# Shaping a miniprotein against a bacterial thioesterase

The target is a bacterial thioesterase with this sequence: MNISRFCRRLGITVHAATVTKVVLSAPLVLNINHRETVFGGSASAVAILSAWTLLHLRLDATGLPHRLVIQENTMSYDKPITDDLRAVCMFDEETIWARFITILTRKRMARIHVTAILECDGDIVGRFAGSFVALVRQST

The binder starts as: MDSIAEELKKHGFTVDEDTTFSADVDNGDHNLVVTFYPAKDKDGNRWIFMAVYDKDDPDEVLQFFALNLDAQ

This is the structural model for those sequences.
Amino acid sequence: MNISRFCRRLGITVHAATVTKVVLSAPLVLNINHRETVFGGSASAVAILSAWTLLHLRLDATGLPHRLVIQENTMSYDKPITDDLRAVCMFDEETIWARFITILTRKRMARIHVTAILECDGDIVGRFAGSFVALVRQST
Amino acid sequence: MDSIAEELKKHGFTVDEDTTFSADVDNGDHNLVVTFYPAKDKDGNRWIFMAVYDKDDPDEVLQFFALNLDAQ
Repeated sequence: MNISRFCRRLGITVHAATVTKVVLSAPLVLNINHRETVFGGSASAVAILSAWTLLHLRLDATGLPHRLVIQENTMSYDKPITDDLRAVCMFDEETIWARFITILTRKRMARIHVTAILECDGDIVGRFAGSFVALVRQST
Repeated sequence: MDSIAEELKKHGFTVDEDTTFSADVDNGDHNLVVTFYPAKDKDGNRWIFMAVYDKDDPDEVLQFFALNLDAQ
């Protein structure tokens, strides 16, 4: 399998990637699953990625070596996706973050909840909610 | 053995399989899984790769995405 060929097929664009906001877009995927409007797998992936990326950037900023995985995810869709999909993950709850880091540091494992919205043509078309687990990679 | 992780390593990415993870796709129509591969390239740039496949046919990758977190 040629990784370069797979990378050419990707359309994910980063519009924002900070410790408070990640915005990713993915094109209408007419050539995924050989269907015109197959967004289920792509929508879940992009939403999870937006949240994972935000948490990863925050954890990297702490200097903690970490493993970050999703434990639970839910998606809800309010409208059909008819154009490029945009996932927006925002997190600025610094008290929640500080508690999460305290637990992670002390127990080597902590859970955090994050939400994101899905947009299409400026409209909210769906919502993501996820529970992530971080583990300190203290190598033993 | 995860063939995607091995292919990434062949192309010079460092992939720690302890950091890989999967999630069921919550869309109702297919029994799909997304597997995420955090990785680093030779220059130390942080990447994440994502592969979507059917649980019943895991040898066929239906979608593959890559994101360079350190791209300008």

All structures here are computed, and the effect of each sequence change is inferred from prediction rather than measured.

## The binder's helix and the face of its sheet

Is the E7Q, L8F, F49Y variant predicted to strengthen or weaken binding? To weaken it greatly. The binder's E7 and L8, in its first helix, rest against the target's I3, with E7 also reaching M1, while binder F49 on strand 3 grazes target C7. The variant cannot be placed with confidence, so although the larger ring at position 8 may crowd the target, we cannot assign blame. The starting design remains the running best.

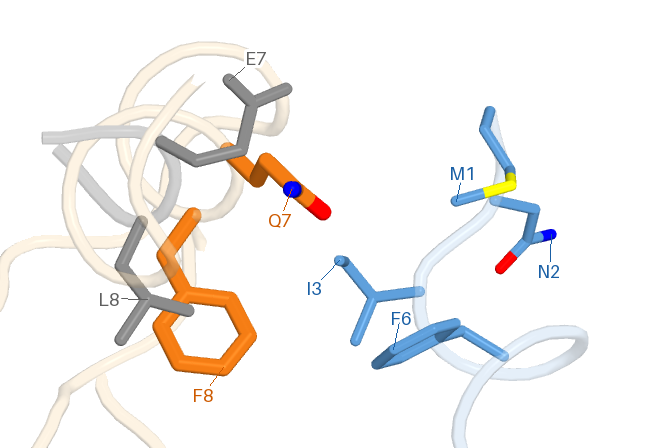
E7Q and L8F near target M1, I3 and F6, with old side chains gray, new ones orange and target residues blue. Here and below, any dashes link polar atoms that lie close in one sampled model; the text goes by what most predictions agree on, which may be fewer bonds.

Would we expect D16E, L32I and L62F to bind less well than the running best? No, comparable binding is predicted. The longer acid at binder loop position 16 keeps the salt bridge with target R137. Binder positions 32 and 62, previously at the fringe of contact, now settle against the target's T37 and V38 respectively. The added packing brings no net gain, and none of these substitutions is kept.

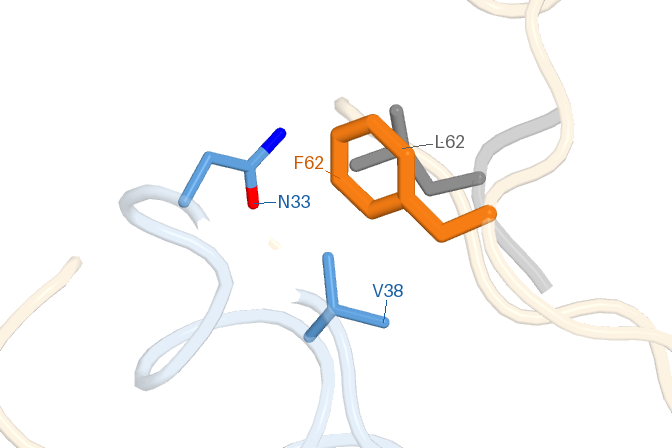
L62F beside target N33 and V38.

Do I48Y and L67Y hurt or help? They hurt predicted binding. The binder's I48, on strand 3, lies against target L49 and W52, and its L67, on strand 4, meets target V14, L24 and L49. Bulky rings with polar tips may fit poorly among these hydrophobic side chains, but the variant has no reliable pose in which to check. We leave it behind.

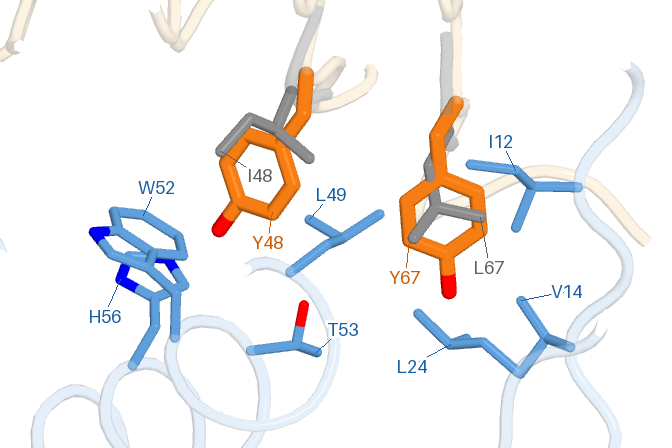
L67Y and I48Y among target V14, L24, L49 and W52.

Should we prioritize S3I with F65L when choosing binders to make? Yes, predicted binding rises sharply. In the binder's helix, S3 has no stable partner, whereas I3 meets target M1. On strand 4, F65 lies against target L10, I12 and S42, while L65 sits against A45, V46 and L49. The pose shifts, and the binder's A23 reaches target V69 as its D16 loses the salt bridge with R137. The smaller leucine plausibly lets the sheet seat better on the target's helix, though the credit belongs to the pair. This becomes the running best.

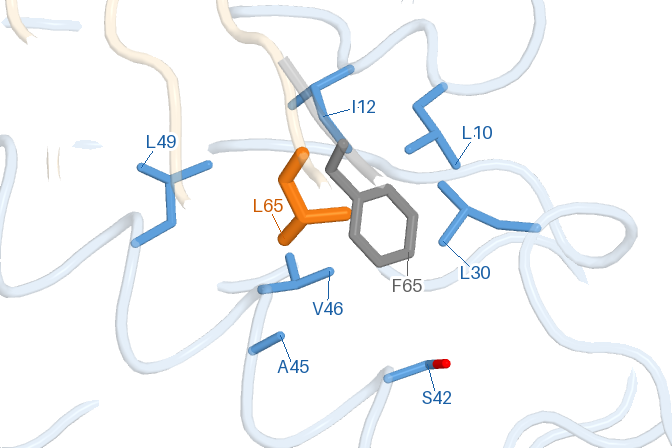
F65L with target L10, I12, S42, A45, V46 and L49.

## The first strand and its neighbors

Are F21S, V25Q and A66S predicted to strengthen or weaken binding? To strengthen it. On strand 1, the binder's F21 leans on target R67, V69 and L135; serine keeps the R67 contact and hydrogen-bonds to the backbone of L68. Binder V25 only brushes target I70, but glutamine hydrogen-bonds to the backbone of I70 and Q71. Binder position 66 stays in light contact with target L10 and I12. The likely lesson is that this target strand offers backbone groups that polar side chains can satisfy. All three substitutions carry forward.

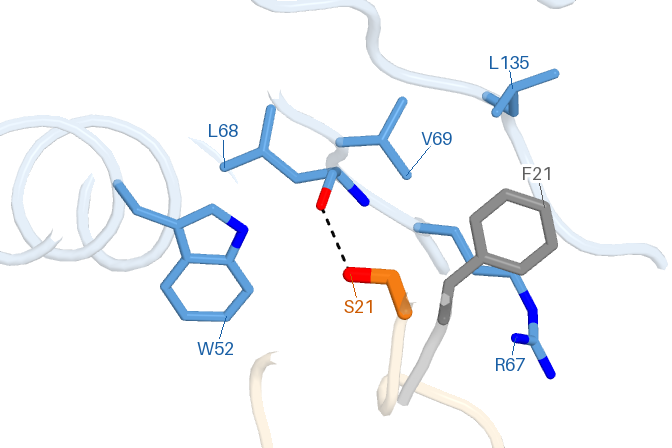
F21S beside target R67, L68, V69 and L135.

Would we anticipate weaker binding from F36M with L69I? No, the prediction is about level. The ring of the binder's F36, on strand 2, spans target I48, L49 and W52, whereas methionine retains only W52. Meanwhile, isoleucine at binder loop position 69 sits more firmly on target T53 and L57 than leucine does. A loss and a gain may be cancelling, and the running best stays as it is.

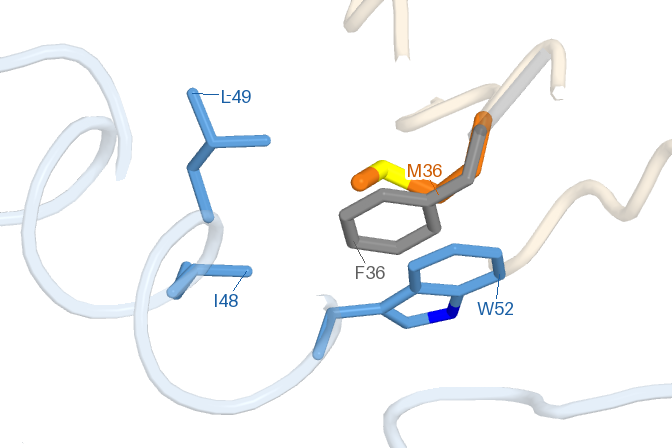
F36M beside target I48, L49 and W52.

## Strand 3 and the binder's loops

Do R46L and D59F help or hurt? They hurt predicted binding badly, and the contacts do not explain why. The binder's R46, on strand 3, now only skims target L57, and neither L46 nor either residue at loop position 59 holds a steady contact. Trading exposed charges for greasy side chains might disturb the binder itself, but that is conjecture. The pair is dropped.

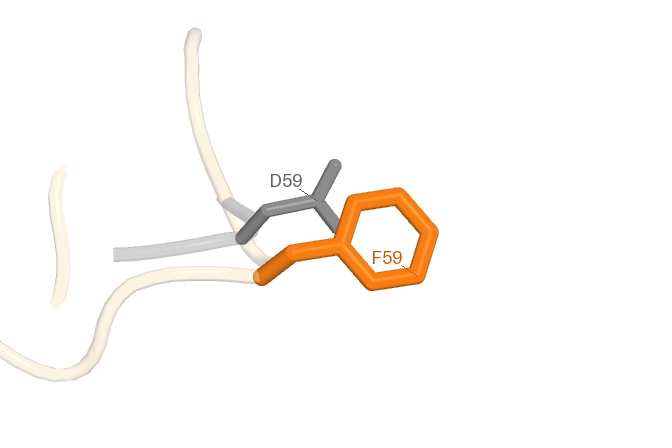
D59F, with no target residue close enough to be drawn.

Does M50E with L69M deserve priority? No, predicted binding falls steeply. The binder's M50, on strand 3, nestles against target A45, I48 and L49. Glutamate loses I48 and puts a charge on a hydrophobic surface, where giving up its water is probably costly. Binder M69 does reach target L57, while Q25 loses its bond to target Q71. The charge is the natural suspect, although this step does not isolate it, and neither substitution stays.

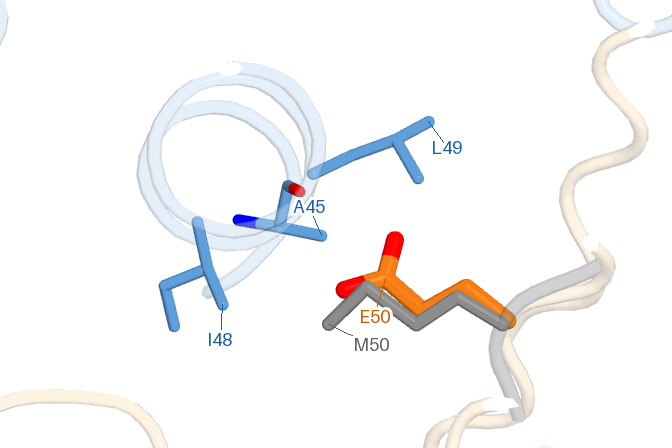
M50E against target A45, I48 and L49.

Which way are Q25L, P38T and R46Y predicted to move binding? Toward weaker binding. Leucine at binder position 25 rests on target F39 but cannot make glutamine's hydrogen bonds to I70 and Q71. On strand 2, T38 keeps proline's contacts with target W52 and H56, and binder Y46 adds a hydrogen bond to H56. The binder's F36 also slips off target L49. With so many changes the cause is unclear, and we keep the running best.

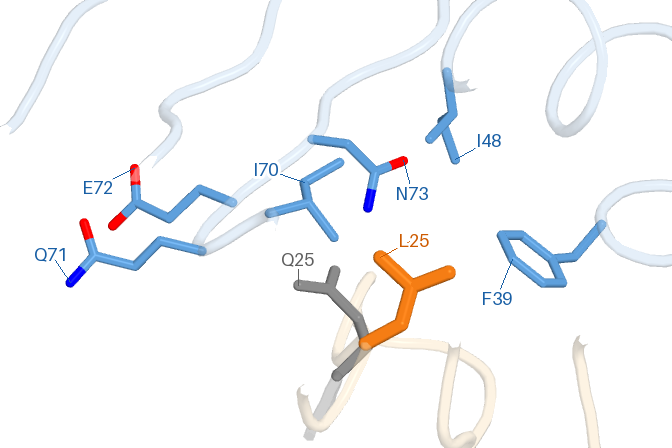
Q25L near target F39, I70 and Q71.

Would T19N with I48A be expected to bind less well than the running best? Yes, much weaker binding is predicted. In the binder's loop, N19 keeps threonine's contact with target H66 and adds hydrogen bonds to it. But where binder I48 presses on target W52, alanine hardly reaches it, and the neighboring M50 loses target I48. The new bonds apparently cannot make up for thinner hydrophobic packing, so the pair is set aside.

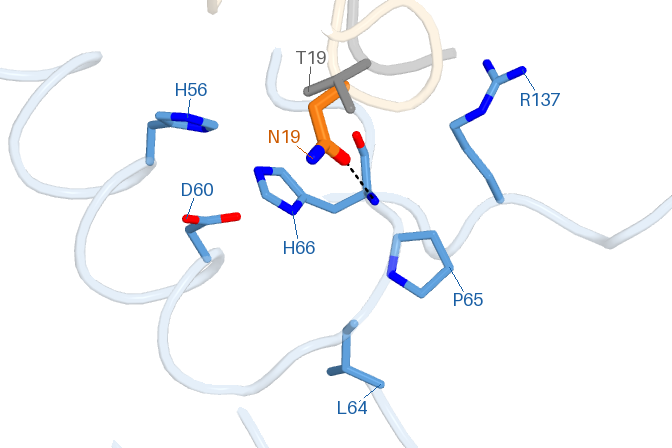
T19N near target H66, P65 and R137.

## Around the target's L49 and W52

Do F36L, R46E and L67R hurt or help? They do great harm to predicted binding, and no trustworthy pose emerges. The binder's L67 normally sits among target I12, V14, L24 and L49, a hydrophobic pocket that seems ill suited to arginine's charge. Yet this step also removes the binder's F36 ring from target I48, L49 and W52 and reverses the charge at position 46, so any of them could contribute. None is kept.

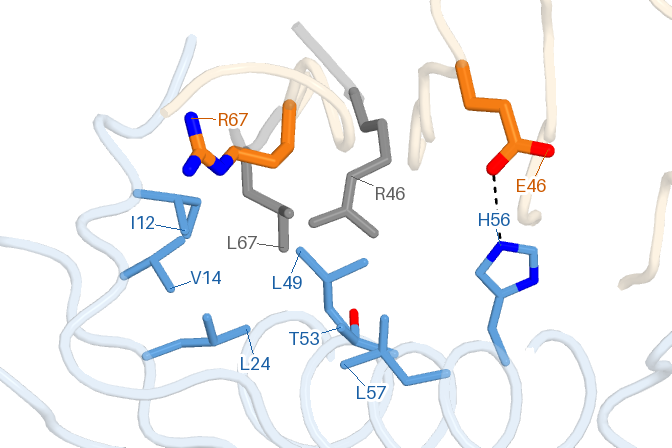
L67R and R46E with target I12, V14, L24, L49 and L57.

Should S21P with F36Y go on our list to make? No, predicted binding drops a long way. Binder Y36 meets the same target residues as phenylalanine, I48, L49 and W52. Proline at binder position 21, however, loses serine's hydrogen bond to target L68 and its contact with R67, and proline generally sits badly in a strand. The pose shifts, and new salt bridges from binder D16 and D18 to target R137 and R67 do not rescue it. A disturbed first strand is a plausible cause, and the running best stands.

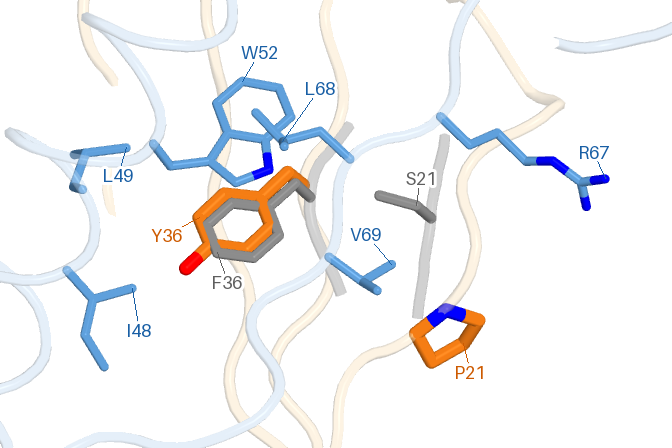
F36Y and S21P with target I48, L49, W52, R67, L68 and V69.

## Along the target's H66 to Q71, and near its N-terminus

Is A23S with L62Y predicted to strengthen or weaken binding? To strengthen it. On strand 1, serine keeps alanine's contact with target V69 and adds a hydrogen bond to the backbone of I70, though binder Q25 gives up its bond to Q71. On strand 4, Y62 reaches target V38, where leucine has no steady contact. Once again a small hydroxyl seems to suit the target's backbone. The pair joins the running best.

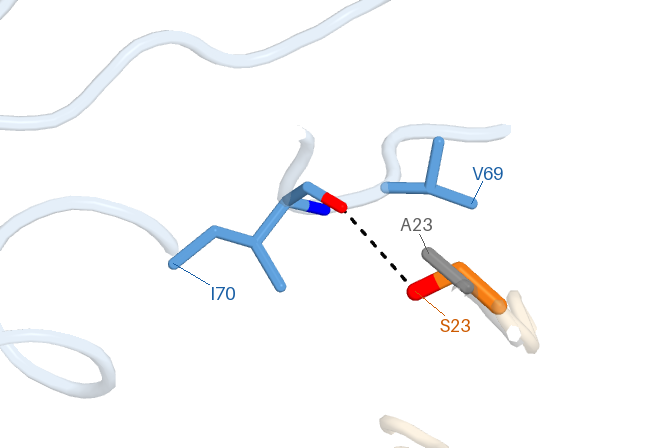
A23S beside target V69 and I70.

Would we expect Q25L with Y62L to weaken binding? No, similar binding is predicted. Binder L25 trades glutamine's hydrogen bond to target I70 for packing on it, and still meets F39. Binder L62 lets go of target V38. This hints that S23 matters more than Y62 in the previous gain, although L25 could be compensating. With nothing gained, Q25 and Y62 stay.

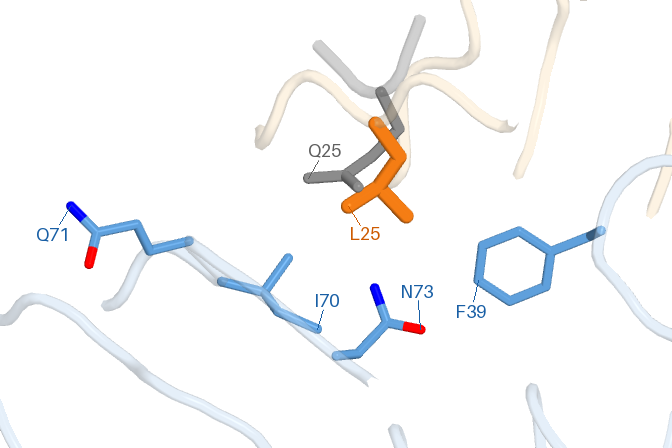
Q25L with target F39, I70 and Q71.

Do T19S, S21T and Y62L help or hurt? They hurt predicted binding. Binder S19 leaves target H66 and hydrogen-bonds to R137 instead. Binder T21 keeps the bond to target L68 and adds contact with V69, which binder S23 then loses, while L62 still meets target V38. Since Y62L is tolerated in the previous step, suspicion falls on positions 19 and 21, where small changes may unsettle the strand. We pass over this variant.

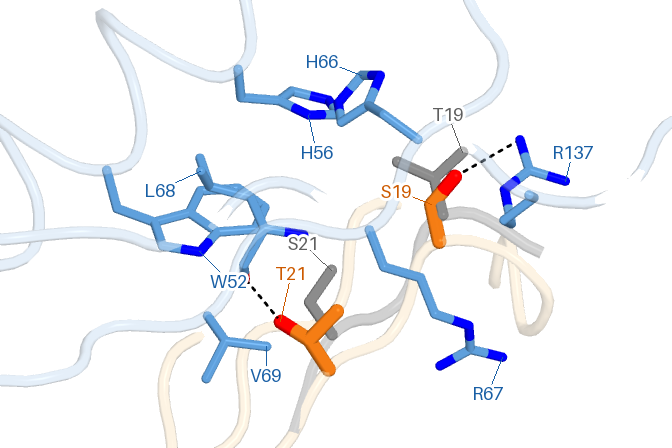
S21T and T19S near target H66, R67, L68, V69 and R137.

Is H11E with T19G worth prioritizing? No, predicted binding falls. In the binder's helix, H11 grazes target I3, and glutamate meets S4 instead. Glycine at binder position 19 has no side chain to rest on target H66 and may loosen the loop. Consistent with that, binder E17 loses its backbone hydrogen bond to target R67, and P38 also comes off target W52. Neither substitution is adopted.

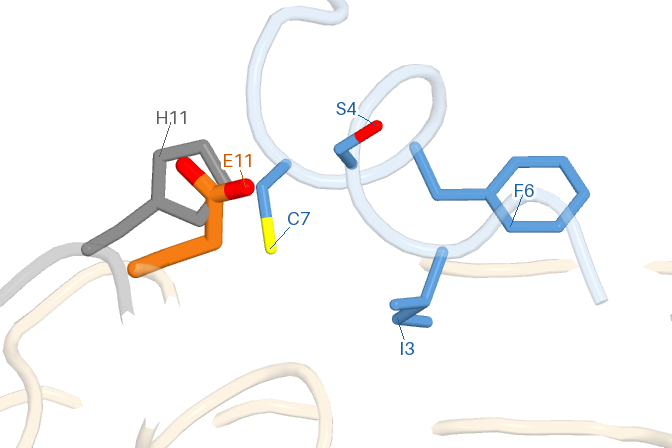
H11E near target I3, S4, F6 and C7.

## What this target wants

The best design overall carries S3I, F21S, A23S, V25Q, L62Y, F65L and A66S. It has a confidently modelled interface and far better predicted binding than the start: MDIIAEELKKHGFTVDEDTTSSSDQDNGDHNLVVTFYPAKDKDGNRWIFMAVYDKDDPDEVYQFLSLNLDAQ

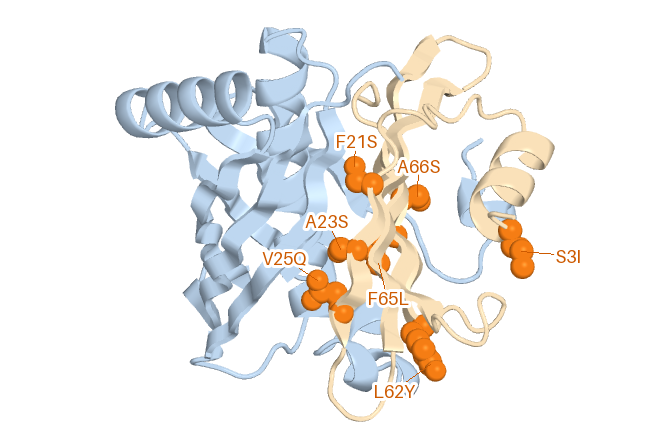
The final complex, with the target pale blue, the binder pale orange and side chains that differ from the start as orange spheres.

The predictions favor a hydrophobic sheet face laid over the target's F39, A45, I48, L49 and W52. The binder supplies it through F36, I48 and M50, with leucines at 65 and 67 extending toward target I12, V14 and L24. Beside this patch, they favor serines at binder positions 21 and 23, which hydrogen-bond to the backbone of target L68 and I70, and threonine at 19 against target H66. Binder positions 25 and 62 look more forgiving.

The predictions argue against charges at binder positions 50 and 67, tyrosines at 48 and 67, alanine at 48 and proline at 21. Every variant replacing binder R46 also fares worse, for no clear reason. Because substitutions always come in groups here, these preferences remain inferences, and an added hydrogen bond or salt bridge is no guarantee of better predicted binding.